The starting design was a 94-residue minibinder set against a nitroreductase family deazaflavin-dependent oxidoreductase from Cryobacterium.

Target: MSDFNEQIISEFRENNGHVTTAGFGSNLVLLHTTGARTGAERVSPVMSIRDGDAWLVVASAGGRPQHPAWYFNLLSHPETSIETPEGTVAVTATDLDGDEHARAWAKIIALAPGFAGYQERAVERRIPVLRLVRNA

Starting design: NDDDEDESTFLGFYVPQDGKEPRGVFIEVDLDEFKGFSAKTIKEQFELIIKAVEDSKTKKEAIKKLKKLKKKYSSPKNKGFVKTIDKAIKVVKQ

Structure prediction before any mutation:
């Protein structure tokens, strides 16, 4: 993990999820994942979009041809937690497909239009959207 | 696949709108393009982009400032910064 992302994580934790570095504001969650190969615990700052009581996270990787590592880690261990401005929440991740993916993608594009460009660059993959649902 | 490789971040800013409230946008930034740069330098470069856009009253002014910034930092070592500026120009035009 880069020093820059470590700085983002530290700021998030110190300021109740508000991050002024890079202009994020309160649009982040800290995604906890378990390494698919190693079992090592990871923390990734990712942009999130609220969807009712759930969170949407987008495995865009800037339109690179490969999915980000956290996507594979999250698929391998979908029961995890996220740190949010409201606190730490236990969640289960679902990789959306079909009509659910299409509806989530449309919502993401409406809020963050630049993501359409990422899909154009990612010619060999559809950019995944995962829905993180609060556990009971 | 690399369990622990996470090479992206986000840069957010408010784009001026003609006669409307500024619109918040995010661009995804490839941190691999900033290898060898400290977190402090990356933060300073991102702040230059944010200021160029948010200090502008129109999209045309923002694009002009971003192009000036791109020219000032044109050396090959700033490849990551230049790519980030180009992404910002594209989002401002949207």
């Amino acid at each position: 993990m880069s020093d820059f992302n470590e700085q983002i994580i530290s700021e998030f934790r110190e300021n109740n999820g508000h991050v002024t570095t890079a202009g994020f504001g309160s649009n982040l969650v800290l995604l906890h994942t378990t390494g698919a190969r190693t079992g090592a615990e990871r923390v990734s700052p990712v942009m999130s979009i609220r969807d009712g009581d759930a969170w949407l996270v987008v495995a865009s990787a800037g339109g690179r041809p490969q999915h980000p590592a956290w996507y594979f880690n999250l698929l391998s261990h979908p029961e995890t937690s996220i740190e949010t401005p409201e606190g730490t929440v236990a969640v289960t991740a679902t990789d959306l497909d079909g009509d659910e993916h299409a509806r989530a993608w449309a919502k993401i594009i409406a809020l963050a239009p630049g993501f359409a460009g990422y899909q154009e660059r990612a010619v060999e993959r559809r950019i995944p959207v995962l829905r993180l649902v609060r556990n009971a | 696949n690399d369990d622990d490789e996470d090479e992206s971040t986000f840069l957010g800013f408010y784009v001026p709108q003609d006669g409307k409230e500024p619109r918040g946008v995010f661009i995804e930034v490839d941190l691999d393009e900033f290898k060898g740069f400290s977190a402090k330098t990356i933060k300073e470069q991102f702040e230059l982009i944010i200021k160029a856009v948010e200090d502008s009253k129109t999209k045309k002014e923002a694009i002009k400032k971003l192009k000036k910034l791109k020219k000032k930092y044109s050396s090959p070592k700033n490849k990551g910064f230049v790519k980030t500026i180009d992404k910002a120009i594209k989002v401002v035009k949207q």

The binder's acidic N-terminal loop lay against target G35 to T38 and R42, while two strands ran past target A22, F24, M47 and Y118. Its first helix and nearby L31 enclosed target F4. Residues belong to the binder unless marked as the target's. All structures and binding outcomes here came from computational prediction, not measurement.

Trial 1, E7R+D30E+L31D, had a negative predicted effect on binding. No reliable placement emerged. The mutations altered D30's salt bridge to target R64, introduced a positive charge near that arginine, and put a carboxylate where L31 had met target F4.

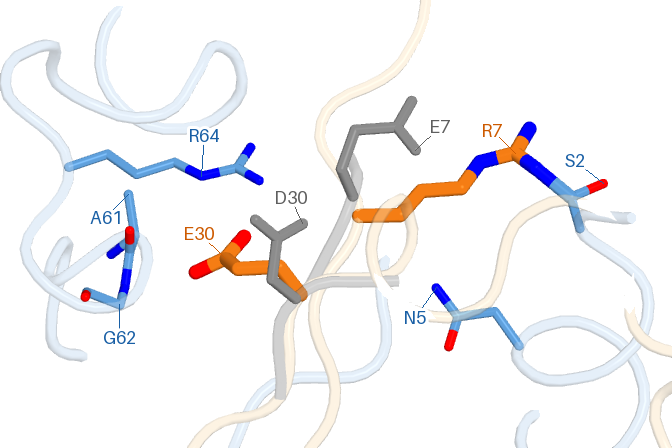
D30E and E7R near target A61, G62 and R64, with old side chains gray, new ones orange and target residues blue. These views use one predicted model apiece and draw its polar contacts as dashes; the discussion ignores those that don't recur across predictions.

With D6S+L31F+A39G in trial 2, the complex was predicted to be less stable. Its geometry was uncertain. L31 and A39 had both bordered target F4, so enlarging one and shrinking the other may have spoiled the fit.

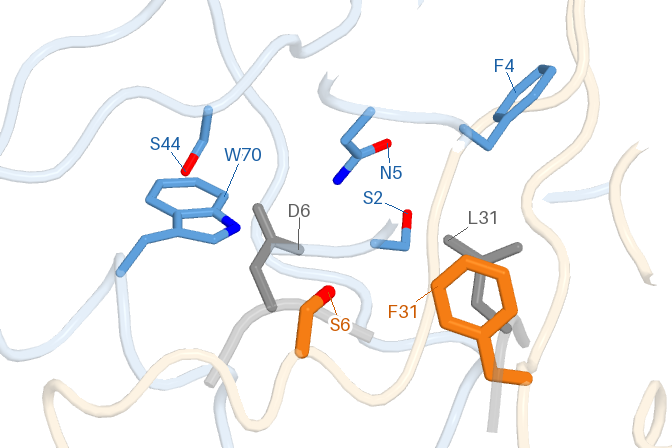
L31F and D6S near target F4, N5 and W70.

Given E5N+L11S+I42K, trial 3 was expected to fall short of the starting design. It too lacked a dependable pose. E5 had held no lasting contact, but L11 and I42 had covered target A22 and F4, greasy surfaces ill suited to polar replacements.

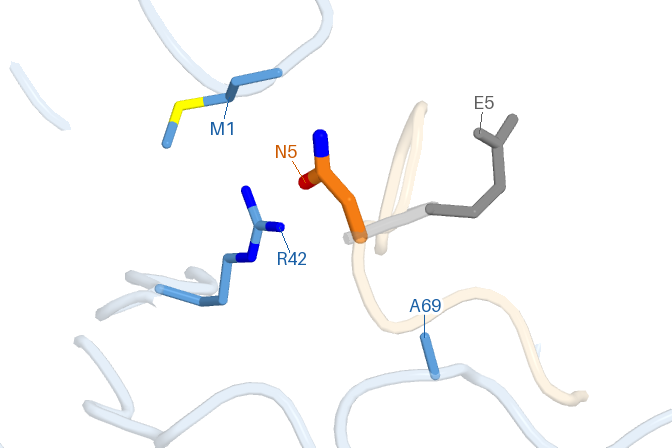
E5N near target M1, R42 and A69.

For E7Y+F10M in trial 4, predicted affinity rose sharply, making this the best design so far. Y7 rested on target A61 and R64, which glutamate had hardly reached. M10 kept the phenylalanine's partners, target F24, M47 and F115. F26 gained contact with target G23 and L111, including a backbone hydrogen bond to the latter, while D3 loosened its hold. Flexible methionine may have let the strands settle, though neither mutation was tested alone.

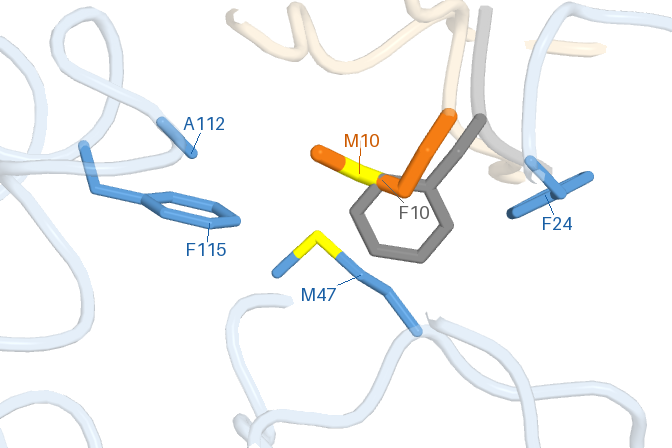
F10M among target F24, M47 and F115.

The modelled effect of D30W+D32R+I50T in trial 5 was strongly negative. The binder could not be placed with confidence. Both aspartates had formed salt bridges with target R64, and I50 had covered target A22, so charge pairing and hydrophobic cover were probably lost together.

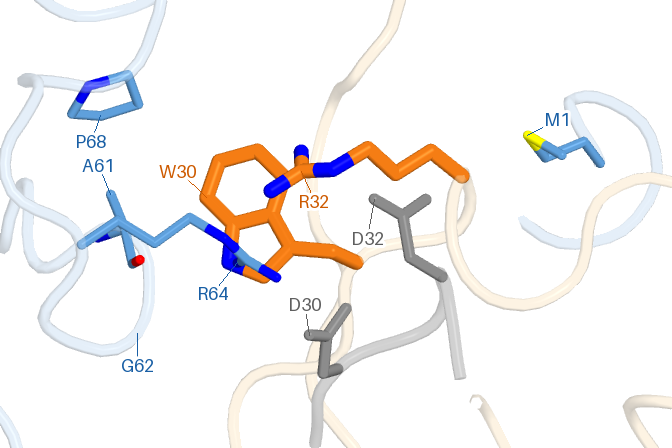
D30W and D32R near target R64 and P68.

Trial 6 introduced D6E+F46Y+E47K, and the predicted complex was far less stable. No trustworthy pose resulted. D6 had hydrogen-bonded to target S44, while E47 had no regular partner. F46 had lain against target F4 and A22, where an added hydroxyl may be hard to accommodate.

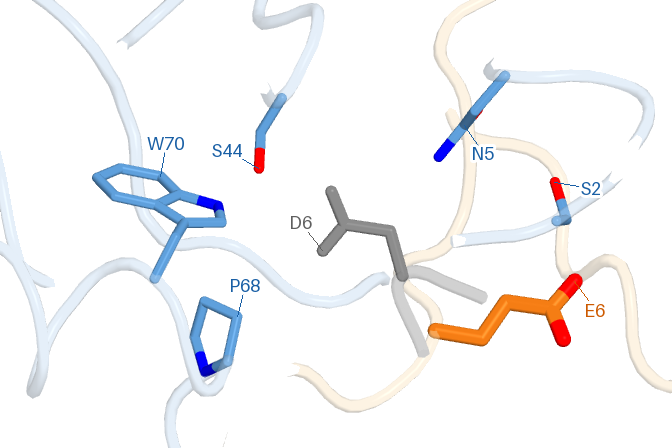
D6E near target N5, S44 and W70.

Given Y7E+G24K+D32N, trial 7 was expected to surpass the best design so far, and it was carried forward. The restored E7 left target A61 and R64 to hydrogen-bond with target S2. K24 reached the backbone of target G23, a bond glycine had not made, and N32 gave up the salt bridge to target R64. Neither the tyrosine nor that bridge appeared essential.

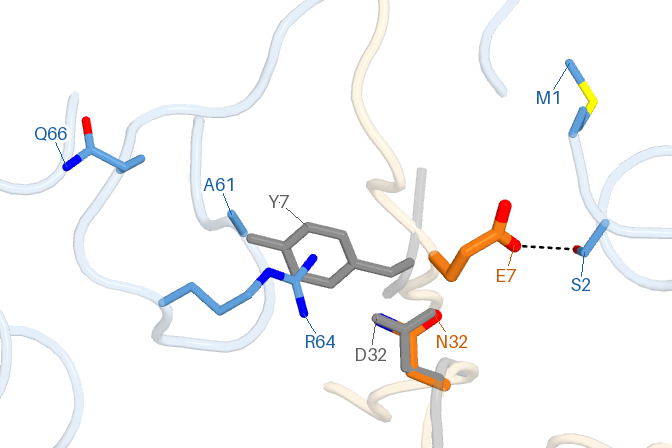
Y7E and D32N near target S2, A61 and R64.

For D6N+R23L in trial 8, predicted affinity stayed about level, and the mutations were not kept. N6 still touched target R64 but without D6's salt bridge, and L23 lost the hydrogen bond to the backbone of target A110. Both interactions therefore seemed dispensable.

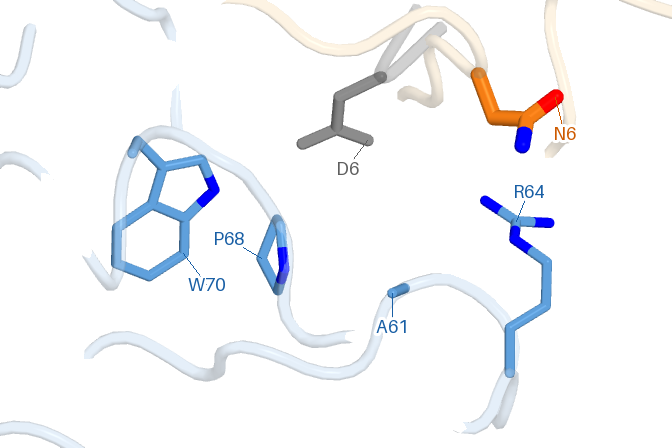
D6N near target R64 and P68.

Trial 9, E7N+K24R, had a negative computed effect on binding. N7 lost the hydrogen bond to target S2. R24 kept the bond to target G23 and added others to target F24 and N27, so richer hydrogen bonding there did not ensure a better design.

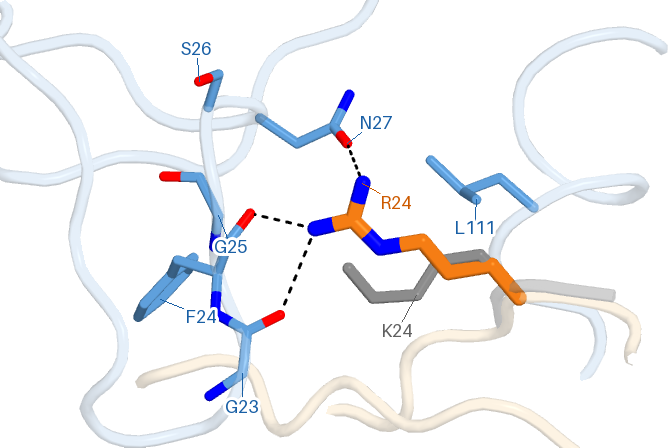
K24R beside target G23, F24 and N27.

With R23M+L31S+V91I in trial 10, the complex was predicted to be much less stable. S31 left target F4 for target M1, M23 lost the bond to target A110, and I91 settled against target P113. E7 also let go of target S2. Since trial 8 had tolerated losing R23, uncovering target F4 was the likelier cause.

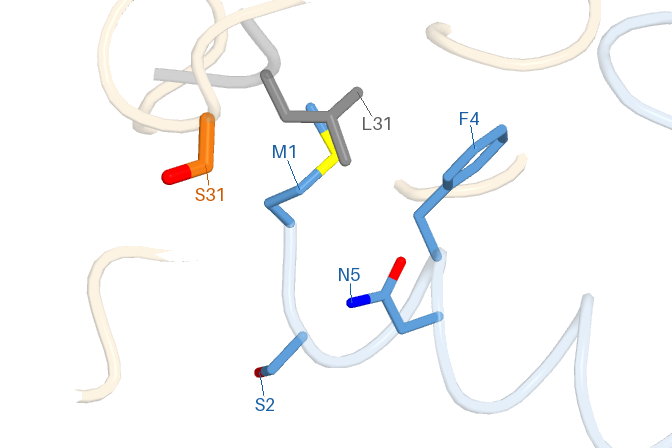
L31S near target M1 and F4.

Given D6A+F26L+L31G, trial 11 was expected to trail the best design so far. L26 kept the backbone bond to target L111 but no longer reached target G23 or F24. G31 lost target F4, and A6 traded the salt bridge with target R64 for a backbone hydrogen bond. The smaller side chains probably left too much surface uncovered.

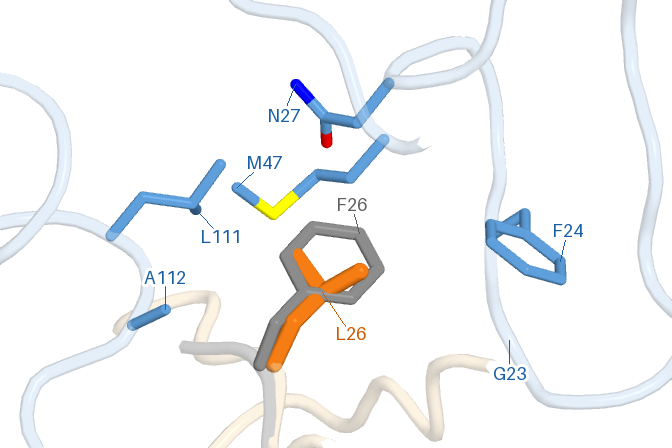
F26L among target F24, N27, M47 and L111.

For K43R+K87G+Q94L in trial 12, predicted affinity fell steeply. R43 retained target T21 and added target F4 and Q7, L94 leaned on target P113, and G87 lost only a faint contact with target Y118. Elsewhere, E28's side-chain bond to target Y118 gave way to a backbone one, and F26 left target G23. These changes did not readily explain so large a drop.

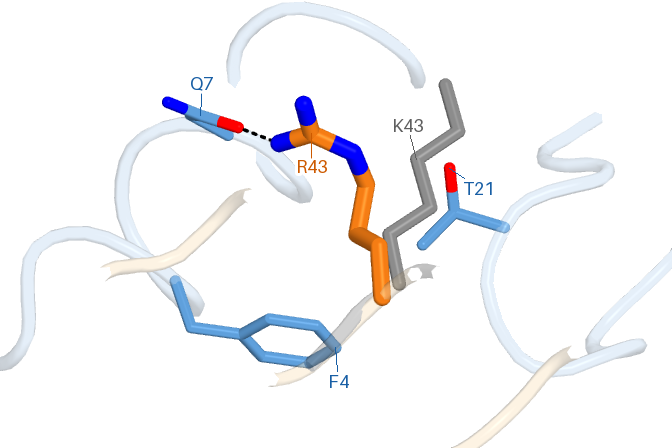
K43R beside target F4, Q7 and T21.

The predicted effect of T9I+F46A in trial 13 was strongly negative. I9 extended from target F4 to target I8, F24 and P45, but A46 lost target F4 and A22 and touched target F24 instead. M10 lost target F24, and G12's backbone bonded to target G23, suggesting that the interface had rearranged around the missing ring.

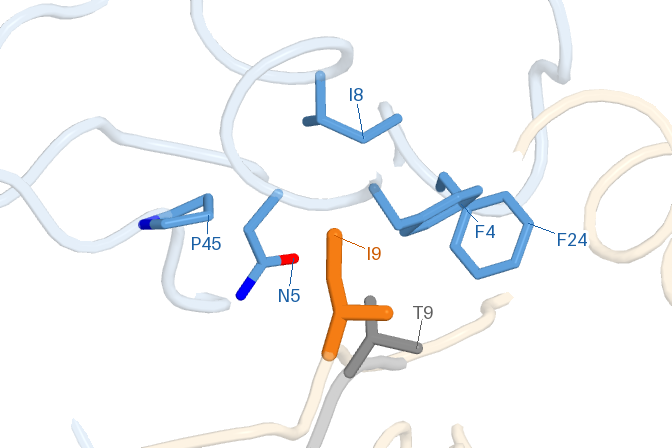
T9I among target F4, I8, F24 and P45.

Trial 14 brought E7N+F26Y+E28T, and the modelled complex was far less stable. N7 still bonded to target S2. Y26 gained hydrogen bonds to target F24 and N27 but lost target G23 and M47. T28 kept target F115 and Y118, yet was apparently too short for the glutamate's bonds to target S60 and G62.

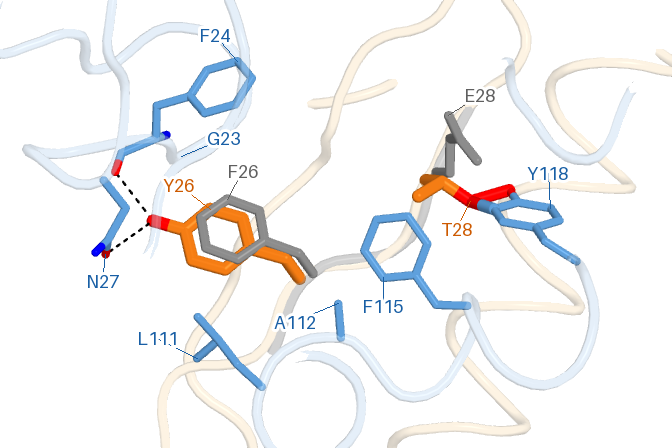
F26Y and E28T near target F24, N27, F115 and Y118.

Given L11S+R23Y+D30N, trial 15 was expected to fall well short of the best design so far. S11 replaced nonpolar contact with target A22 by a hydrogen bond to its backbone. N30 lost the salt bridge to target R64, and Y23 the bond to target A110. In light of trial 8, the first two losses probably mattered more.

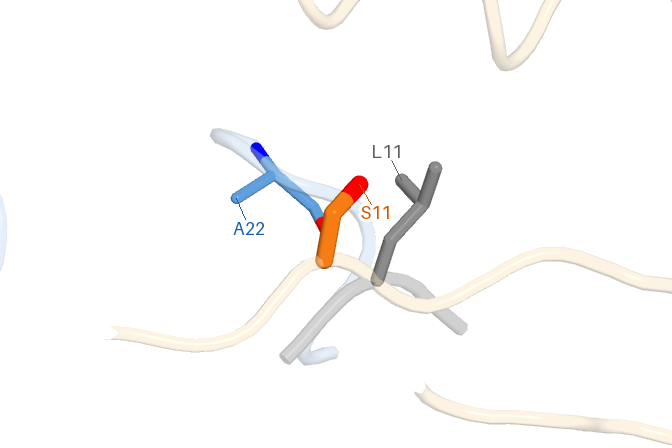
L11S beside target A22.

For D2Q+G12Q in trial 16, predicted affinity dropped sharply. D2 had nestled into the target's G35 to T38 loop, hydrogen-bonding to its backbone and to target T38, whereas Q2 only grazed target R37. Q12 kept the backbone bond to target A22 but pressed against target G23 and F24, possibly displacing K24, which lost its bond to target G23.

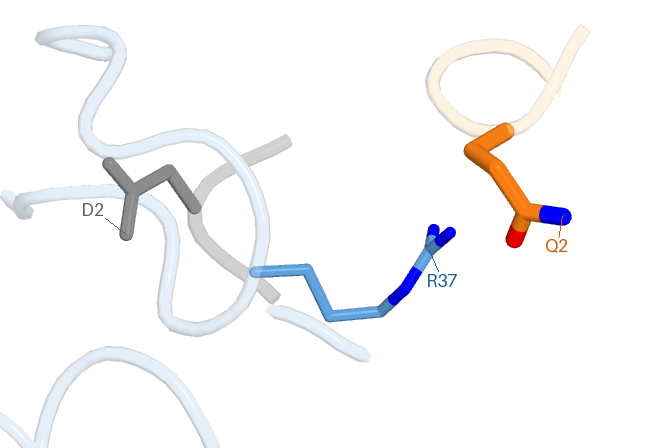
D2Q near target R37, with the old binder laid onto the new pose.

Trial 17, E7I+G12S+F46Y, had a strongly negative predicted effect. The pose was unreliable. Isoleucine could not supply E7's side-chain bond to target S2, serine added bulk where G12 met target A22, and tyrosine again put a hydroxyl near target F4.

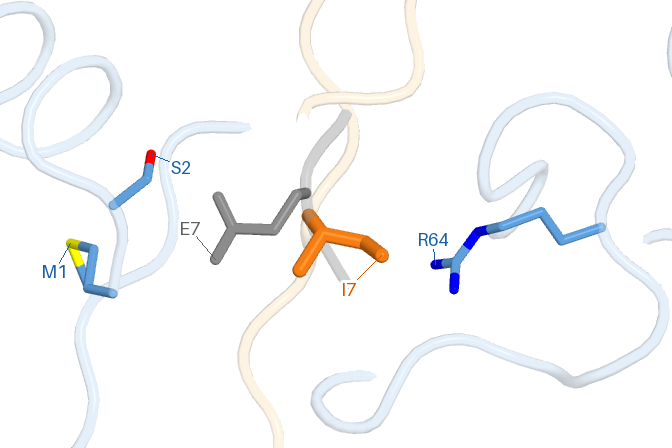
E7I near target M1, S2 and R64.

With D2E+S8Q+G12V in trial 18, the complex was predicted to be much less stable. E2 lost the target's G35 to T38 loop despite keeping its charge, hinting that aspartate's length mattered. Q8 gained contact with target N5 and A61. V12 kept its backbone bond but, like Q12, met target G23 and F24, while L11 lost target A22.

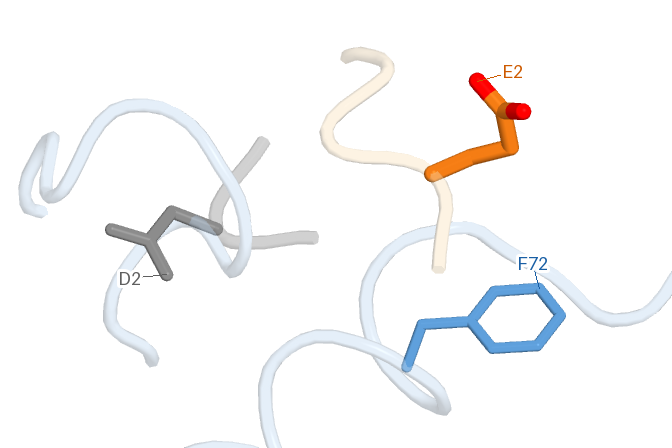
D2E near target F72, with the old binder laid onto the new pose.

Given I42S+F46L, trial 19 was expected to bind less well than the best design so far. Both new residues still touched target F4, but L46 no longer reached target A22, and A39 lost target Q7. The smaller side chains probably made a looser pocket.

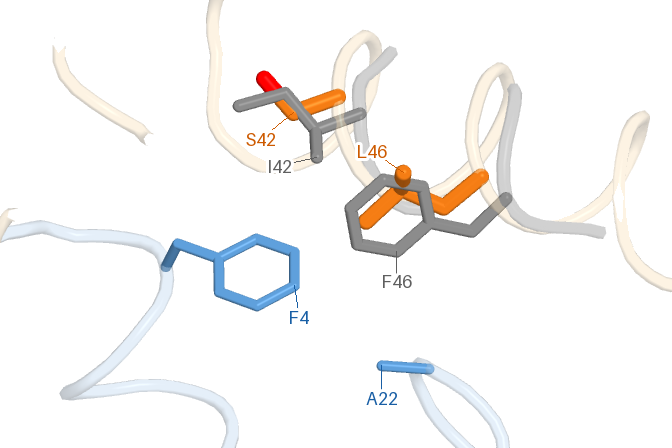
F46L and I42S beside target F4 and A22.

The best design overall came from trial 7. It differed from the start by F10M+G24K+D32N and was predicted to bind far better, with a confidently modelled interface.

Final design: NDDDEDESTMLGFYVPQDGKEPRKVFIEVDLNEFKGFSAKTIKEQFELIIKAVEDSKTKKEAIKKLKKLKKKYSSPKNKGFVKTIDKAIKVVKQ

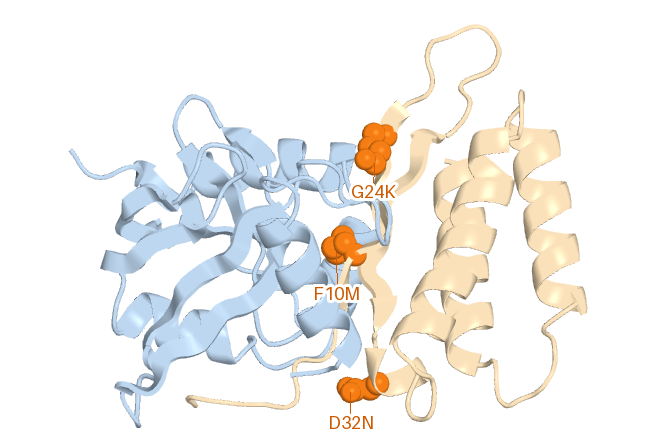
The final complex, with the target pale blue, the binder pale orange and side chains that differ from the start as orange spheres.

The predictions favored close hydrophobic cover of target F4 and A22, supplied by L11, L31, A39, I42, F46 and I50. Every variant that altered these fared worse, although each carried several mutations, so individual assignments remain inferences. Along the strands, they favored flexible M10 and aromatic F26 against target F24 and M47, with backbone bonds from G12 to target A22 and from F26 to target L111.

Among polar positions, they favored a short carboxylate at D2 for the target's G35 to T38 loop, a long one at E28 for target S60, G62 and Y118, and D30 opposite target R64. E7 and K24 suited target S2 and G23, while D6 and R23 seemed negotiable. The changes to avoid were any side chain at G12, a smaller or hydroxyl-bearing residue at F26 or F46, and polar residues in the hydrophobic cover, since new hydrogen bonds repeatedly failed to make up for lost packing.